# Mutating a minibinder against an acyl carrier protein

The target was an acyl carrier protein from Myxococcia: MGSQGPDIDRTAFTEPISTERGTAMIARDELLNTFRRIASEVAEKEIPLPTETTPISDLGIDSLGMLEIVGSMEREFQIQIPDDQLVGISTVAQLVDLVQKRTDKVA

The starting binder: PSELTIEELAELIFNSDNFEFQLELIFFRWYFRKNGLDYRGFTYEEALEEVRREFGEEYEEIVERYKRRR

The predicted pose of the binder on its target:
């Protein structure tokens, strides 16, 4: 069947099965915490408390690091971000808003 | 899956504060998806070099167009 281990990271986070799917969206704090954790790993340094309006490039993250952040969030939340929606993203708030919006539509 | 043409990409990012960052991000995305490669095995310089090998003059033409308009 198609449930052969490769999908678990994509679903482990978005399976609030006990919540009935009636809940509208993933908490924004959860998205911010996920971003911060991944970004700290990518930058190999501690990221300051998330400031939503801060450009991601100002956090010491280059474009390859941003690729990793986006890919990790896609896997954790089981979404696919189209290139045309990603290309305009420069701040943490914009990225988190996009991820949240994509999870609502998939969920 | 890439849904952008190069012209569409340029239009979306010409007014951005960080054109080069966003251009690189999308080309990296295209490169690694097209070739089925893992970006974690690459440094930034290596990835940029591969993008320039794979996409060549397309990448450079966008950079020059941006410099002219900015």
């Amino acid at each position: 069947m198609g449930s052969q281990g490769p999908d678990i990271d994509r679903t482990a986070f978005t399976e609030p099965i006990s919540t009935e799917r009636g809940t509208a969206m993933i908490a924004r704090d959860e998205l911010l915490n996920t971003f911060r954790r991944i970004a700290s790993e990518v930058a190999e340094k501690e990221i300051p408390l998330p400031t939503e309006t801060t450009p991601i490039s100002d956090l010491g993250i280059d474009s390859l690091g941003m690729l990793e952040i986006v890919g990790s969030m896609e896997r954790e939340f089981q979404i696919q971000i189209p290139d045309d929606q990603l290309v305009g993203i420069s701040t943490v708030a914009q990225l988190v808003d996009l991820v949240q919006k994509r999870t609502d539509k998939v969920a | 899956p890439s849904e952008l043409t190069i012209e569409e990409l340029a239009e979306l990012i010409f007014n951005s504060d960080n054109f080069e960052f966003q251009l690189e991000l999308i080309f990296f995305r295209w490169y690694f998806r097209k070739n089925g490669l893992d970006y974690r095995g690459f440094t930034y310089e290596e990835a940029l070099e591969e993008v320039r090998r794979e996409f060549g003059e397309e990448y450079e033409e966008i950079v020059e167009r941006y410099k002219r308009r900015r």

All structures and outcomes here are computed predictions, and none has been tested experimentally.

## Variant 1

Introducing Leu4 to Ala and Leu12 to Ile into the binder gave no real shift in predicted binding. Shortening the loop residue at position 4 nearly removed its contact with the target's Asp84. In helix 1, Ile12 kept leucine's packing against the target's Val87 and also reached Asp84, perhaps compensating. The starting design remained the parent, the best design so far and the base for the next variant.

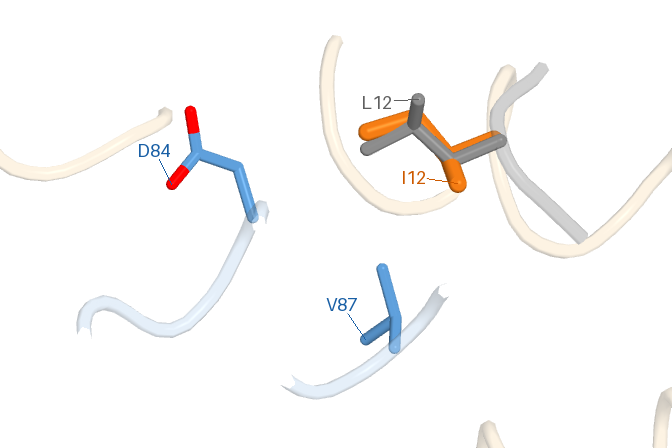
Leu12 to Ile near the target's Asp84 and Val87, with the old side chain gray, the new one orange and target residues blue. Each close-up shows one of several predicted models, with close polar atoms joined by dashes; the text counts only contacts that most of the models share.

## Variant 2

The call for Leu4 to His with Arg29 to Thr was that predicted binding stayed flat. From helix 2, Arg29 had packed against the target's Leu67 and Leu86, formed salt bridges with its Glu74 and Asp83, and hydrogen-bonded to its Ile81 backbone. Threonine only packed against Asp83, while His4 grazed the target's Asp84. The binder's Arg33 picked up the Leu67 and Ile81 contacts, which may have cushioned the loss. Neither mutation was kept.

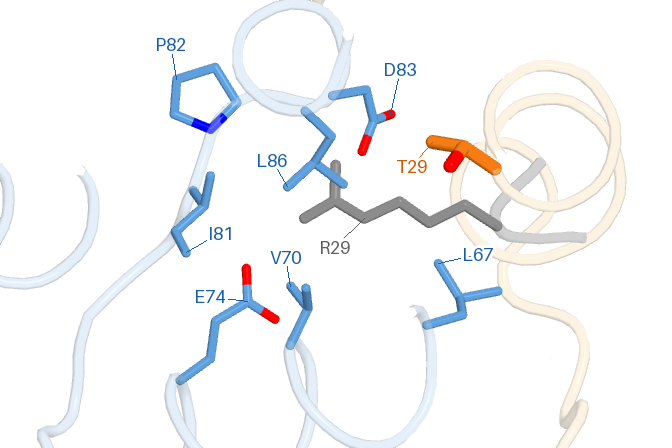
Arg29 to Thr, with the target's Leu67, Glu74, Ile81, Asp83 and Leu86.

## Variant 3

For binding to the target, Ser2 to Glu with Ile26 to Phe was predicted to be neutral. Position 2 had no stable contact either way. In helix 2, Phe26 covered the target's Asp83, Leu86 and Val87 as isoleucine had, although the binder's Leu9 and Ile13 lost touch with Val87. The ring apparently fitted without adding anything, and the parent stood.

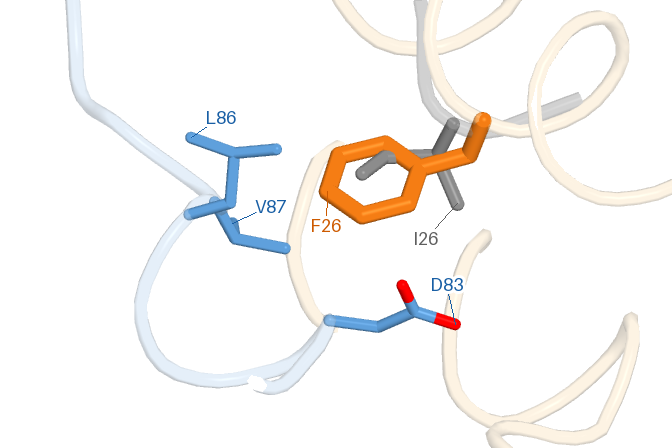
Ile26 to Phe against the target's Asp83, Leu86 and Val87.

## Variant 4

Predicted affinity after Asn18 to Pro and Phe21 to Leu was sharply reduced, and the binder could not be placed reliably. The loop residue Asn18 had hydrogen-bonded to the target's Ser57, while Phe21, in helix 2, had spread across its Ser57, Asp62, Ser63 and Met66. Proline lacks asparagine's polar side chain and leucine offers less surface than a ring, so either could have been responsible. Both were dropped.

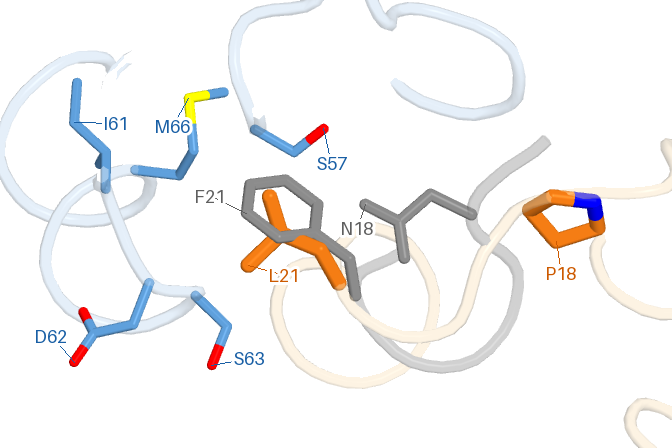
Phe21 to Leu and Asn18 to Pro, near the target's Ser57, Asp62, Ser63 and Met66.

## Variant 5

Combining Leu25 to Arg, Phe28 to Met, Tyr44 to His and Ala47 to Glu brought a steep decline in predicted binding, with no trustworthy bound arrangement. In the parent, Leu25 sat against the target's Met66, Leu67 and Leu86, and Phe28 against its Ser63 and Leu64. From helix 3, Tyr44 met the target's Asp62 and Ala47 its Leu64. Putting charges at 25 and 47, against these greasy surfaces, was a plausible cause, though not an isolated one. The parent stayed.

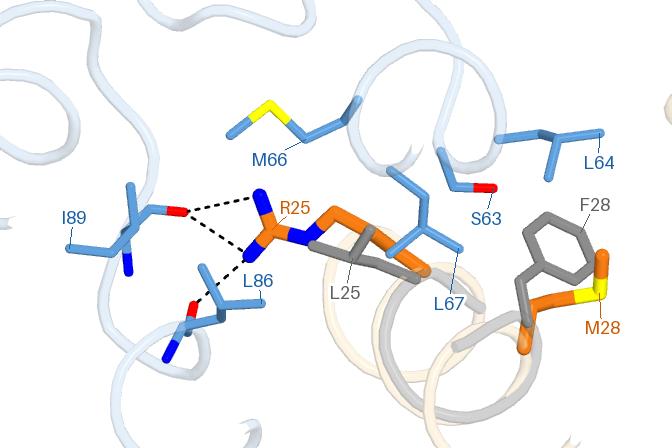
Leu25 to Arg and Phe28 to Met, with the target's Ser63, Leu64, Met66, Leu67 and Leu86.

## Variant 6

For Gln22 to Glu with Tyr31 to Phe, the call was that predicted binding went far down. In helix 2, Gln22 had hydrogen-bonded to the backbone of the target's Val87 and Ile89, but glutamate only brushed that stretch. It cannot donate hydrogen bonds, and its charge may have been unwelcome near backbone oxygens on an acidic target. Position 31 had no lasting target contact, though an indirect effect remained possible. The pair was discarded.

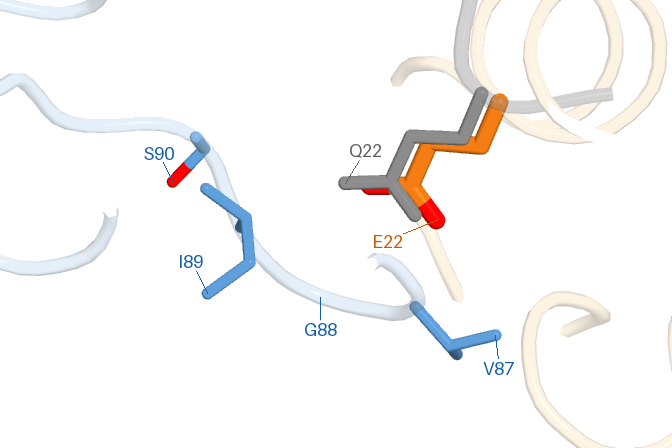
Gln22 to Glu beside the target's Val87, Gly88 and Ile89.

## Variant 7

Glu11 to Asp with Phe28 to Ile was neutral for predicted binding. Position 11, in helix 1, stayed clear of the target. Ile28 traded the ring's contacts with the target's Ser63 and Leu64 for one with its Leu67, while the binder's Leu25 and Tyr39 took up Ser63 and Leu64, respectively. With neighbors filling in, an aromatic at 28 seemed dispensable. The parent was retained.

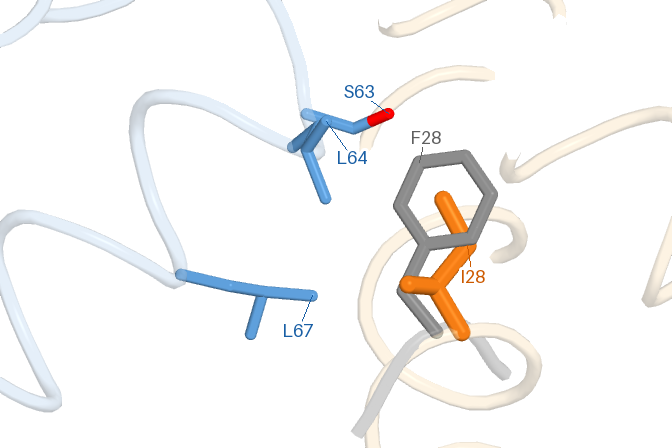
Phe28 to Ile, with the target's Ser63, Leu64 and Leu67.

## Variant 8

After Gln22 to Ile and Arg70 to Gln, predicted affinity improved. Ile22 gave up glutamine's backbone hydrogen bonds and packed against the target's Val87 instead. A nonpolar side chain may suit that valine, and it costs less to pull out of water than an amide does. The binder's last residue, at 70, had no consistent target contact, but its share could not be separated. This variant became the parent.

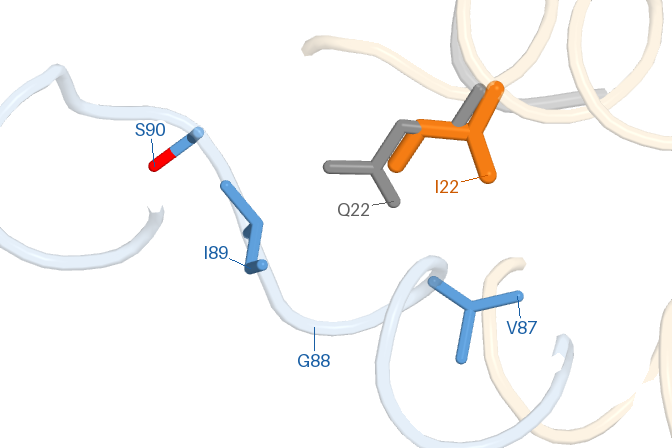
Gln22 to Ile next to the target's Val87, Gly88 and Ile89.

## Variant 9

Introducing Ile22 to Lys and Phe28 to Pro produced a large decline in predicted binding. Lys22 still packed against the target's Val87 and restored hydrogen bonds to its Val87 and Ile89 backbone. Pro28, however, lost the contacts with the target's Ser63 and Leu64. Proline tends to disrupt a helix, which made it the likelier culprit, although lysine was not tested alone. Neither was carried forward.

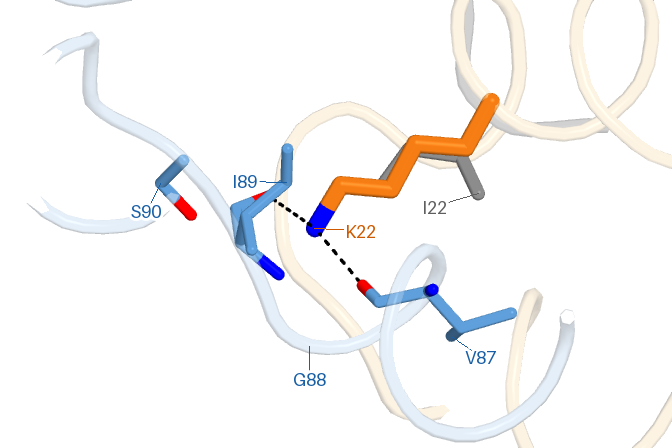
Ile22 to Lys beside the target's Val87, Gly88 and Ile89.

## Variant 10

The call on Leu12 to Phe, Phe21 to Ala, Glu24 to Ala and Ala47 to Asn was that predicted binding dropped steeply, leaving the binder's placement uncertain. The new alanines removed the ring that had covered the target's Ser57, Asp62, Ser63 and Met66, and the carboxylate that had hydrogen-bonded to Ser63. Positions 12 and 47, previously against the target's Val87 and Leu64, both grew. Stripping the Ser63 patch probably hurt, but the blame could not be divided. The parent held.

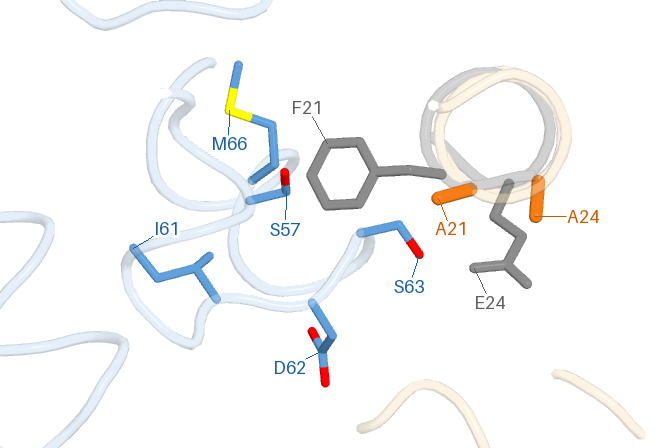
Phe21 to Ala and Glu24 to Ala, laid onto the parent's pose near the target's Ser57, Asp62, Ser63 and Met66.

## Variant 11

For predicted binding, Ser2 to Asp with Leu25 to Phe was detrimental. Ser2 had only skimmed the target's Asp83, and aspartate made no regular contact. Phe25 kept the target's Met66, Leu67 and Leu86 and reached its Val70 too, but the binder's Ile26 came away from Asp83. The ring may have crowded a site that leucine already filled, or the added acid may have been repelled. Both mutations were left behind.

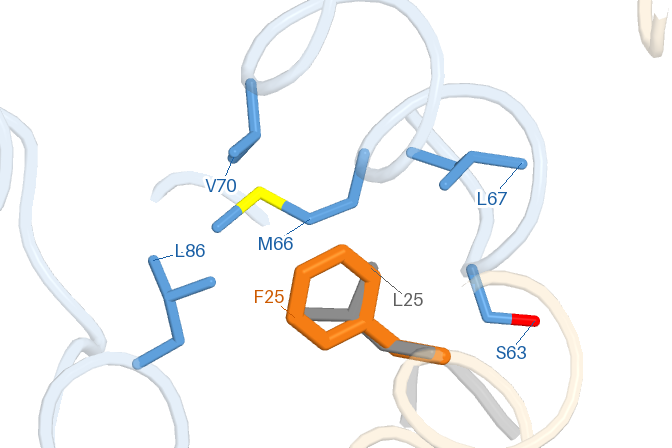
Leu25 to Phe among the target's Met66, Leu67, Val70 and Leu86.

## Variant 12

Affinity after Phe21 to Val and Phe32 to Leu was predicted to be reduced. Val21 touched only the target's Ser63, giving up its Ser57, Asp62 and Met66. Further along helix 2, Leu32 met the target's Leu67 just as phenylalanine had. That pointed to the lost surface at 21 as the more likely cause, and the parent was unchanged.

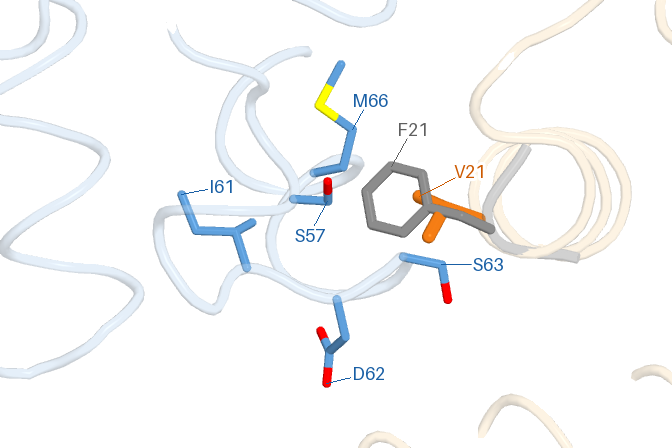
Phe21 to Val, with the target's Ser57, Asp62, Ser63 and Met66.

## Variant 13

Bringing in Leu4 to Lys and Glu20 to Gln gave an improvement in predicted binding. Leu4 had lain against the target's Asp83 and Asp84, whereas lysine packed against Asp84 and formed a salt bridge with it. Position 20 had no persistent contact, but both mutations made the binder less negative, which may suit this acidic surface. The binder's Leu9 also reached both aspartates, and its Asp17 hydrogen-bonded to the target's Ser90. This became the new parent.

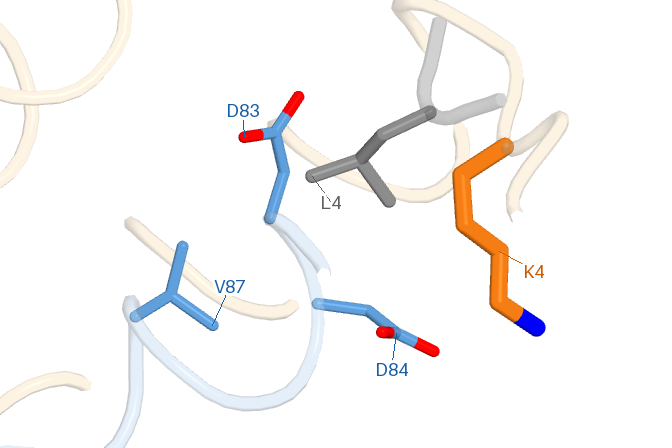
Leu4 to Lys near the target's Asp83, Asp84 and Val87.

## Variant 14

With Leu25 to Ile and Asn35 to His, the call was that predicted binding went down. Ile25 kept the target's Met66 and Leu86 but exchanged its Leu67 for the polar Ser63. Position 35, also in helix 2, stayed off the target. Isoleucine branches closer to the backbone than leucine, so shape, beyond hydrophobicity alone, seemed to matter at 25. Neither mutation was adopted.

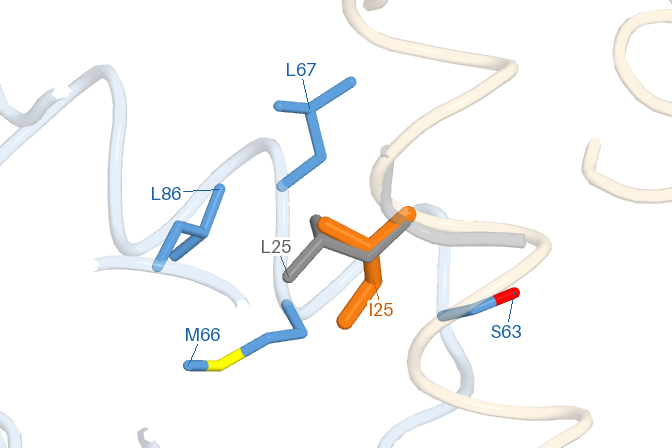
Leu25 to Ile, with the target's Ser63, Met66, Leu67 and Leu86.

## Variant 15

Phe21 to Arg with Ile22 to Gln was predicted to be detrimental to binding. Arg21 packed against the target's Ser57 and Asp62 and hydrogen-bonded to its Ile61 backbone, but let go of its Ser63 and Met66. Gln22 still touched the target's Val87 and added a hydrogen bond to that residue's backbone. The new polar contacts apparently did not repay the loss of nonpolar side chains, and the parent remained.

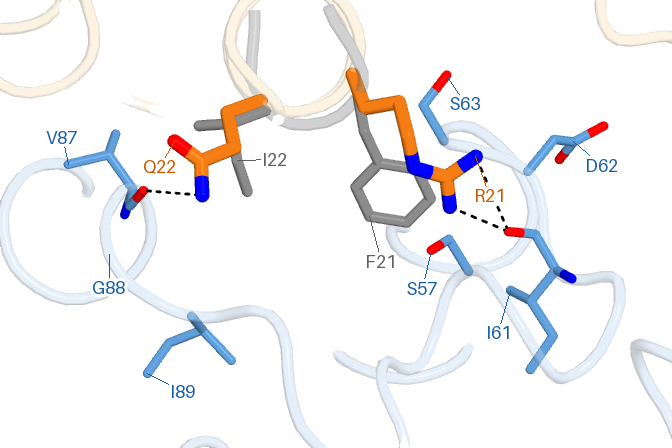
Phe21 to Arg and Ile22 to Gln, with the target's Ser57, Ile61, Asp62, Ser63 and Val87.

## Variant 16

Predicted affinity after Asn15 to Glu, Phe28 to Leu, Glu58 to Leu and Glu60 to Asp was improved. Leu28 packed against the target's Ser63 and Leu64 like the ring before it. Position 15 in helix 1 and positions 58 and 60 in helix 3 had no sustained target contact. The binder's Lys4 and Arg33 even lost their salt bridges to the target's Asp84 and Asp83, respectively, so the contacts did not explain the gain. All four mutations were kept.

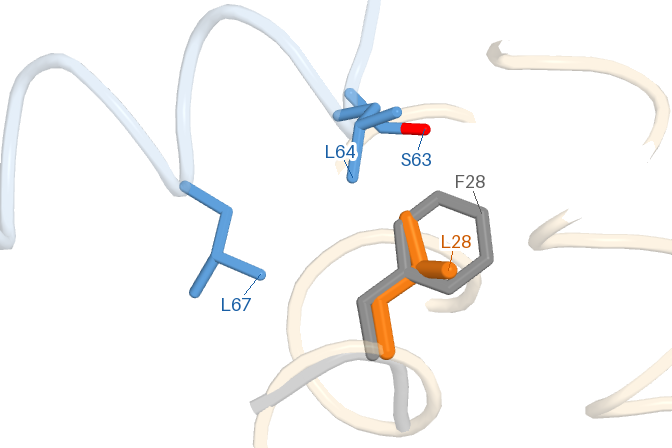
Phe28 to Leu, with the target's Ser63, Leu64 and Leu67.

## The final design

Variant 16, which also carried the mutations from variants 8 and 13, was the best overall. It was predicted to bind far better than the start, with a confidently modelled interface.

Its sequence: PSEKTIEELAELIFESDNFQFILELIFLRWYFRKNGLDYRGFTYEEALEEVRREFGELYDEIVERYKRRQ

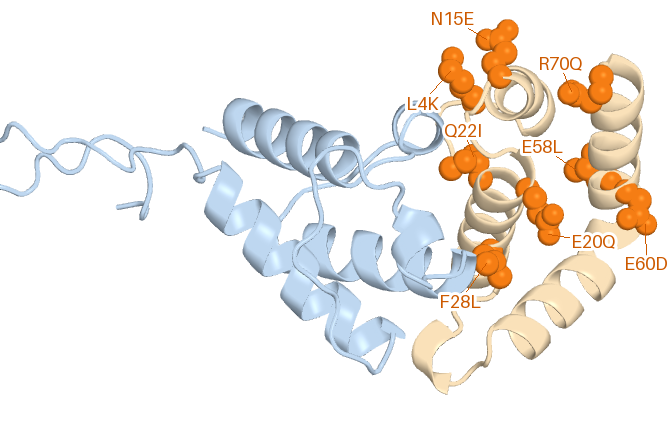
The final complex, with the target pale blue, the binder pale orange and side chains that differ from the start as orange spheres.

## What this target wants

The predictions favored a hydrophobic face on the binder's helix 2. Its center was Phe21, spanning the target's Ser57, Asp62, Ser63 and Met66, and Leu25, against the target's Met66, Leu67 and Leu86. Every variant that replaced either fared worse, though always alongside other mutations. Isoleucine was preferred at 22, against the target's Val87. There was more latitude at 26 (Ile or Phe) and 28 (Phe, Ile or Leu).

Polar contacts framed that face, with Glu24 bonding to the target's Ser63 and Arg29 pairing with its Glu74 and Asp83, although Arg29 appeared replaceable. Lysine at 4, beside the target's Asp84, came with a predicted gain, but its salt bridge did not seem essential.

The predictions argued against shrinking Phe21, reshaping or charging Leu25, putting an acid at 22, and placing proline within helix 2. Extra contacts or hydrogen bonds alone did not guarantee stronger predicted binding.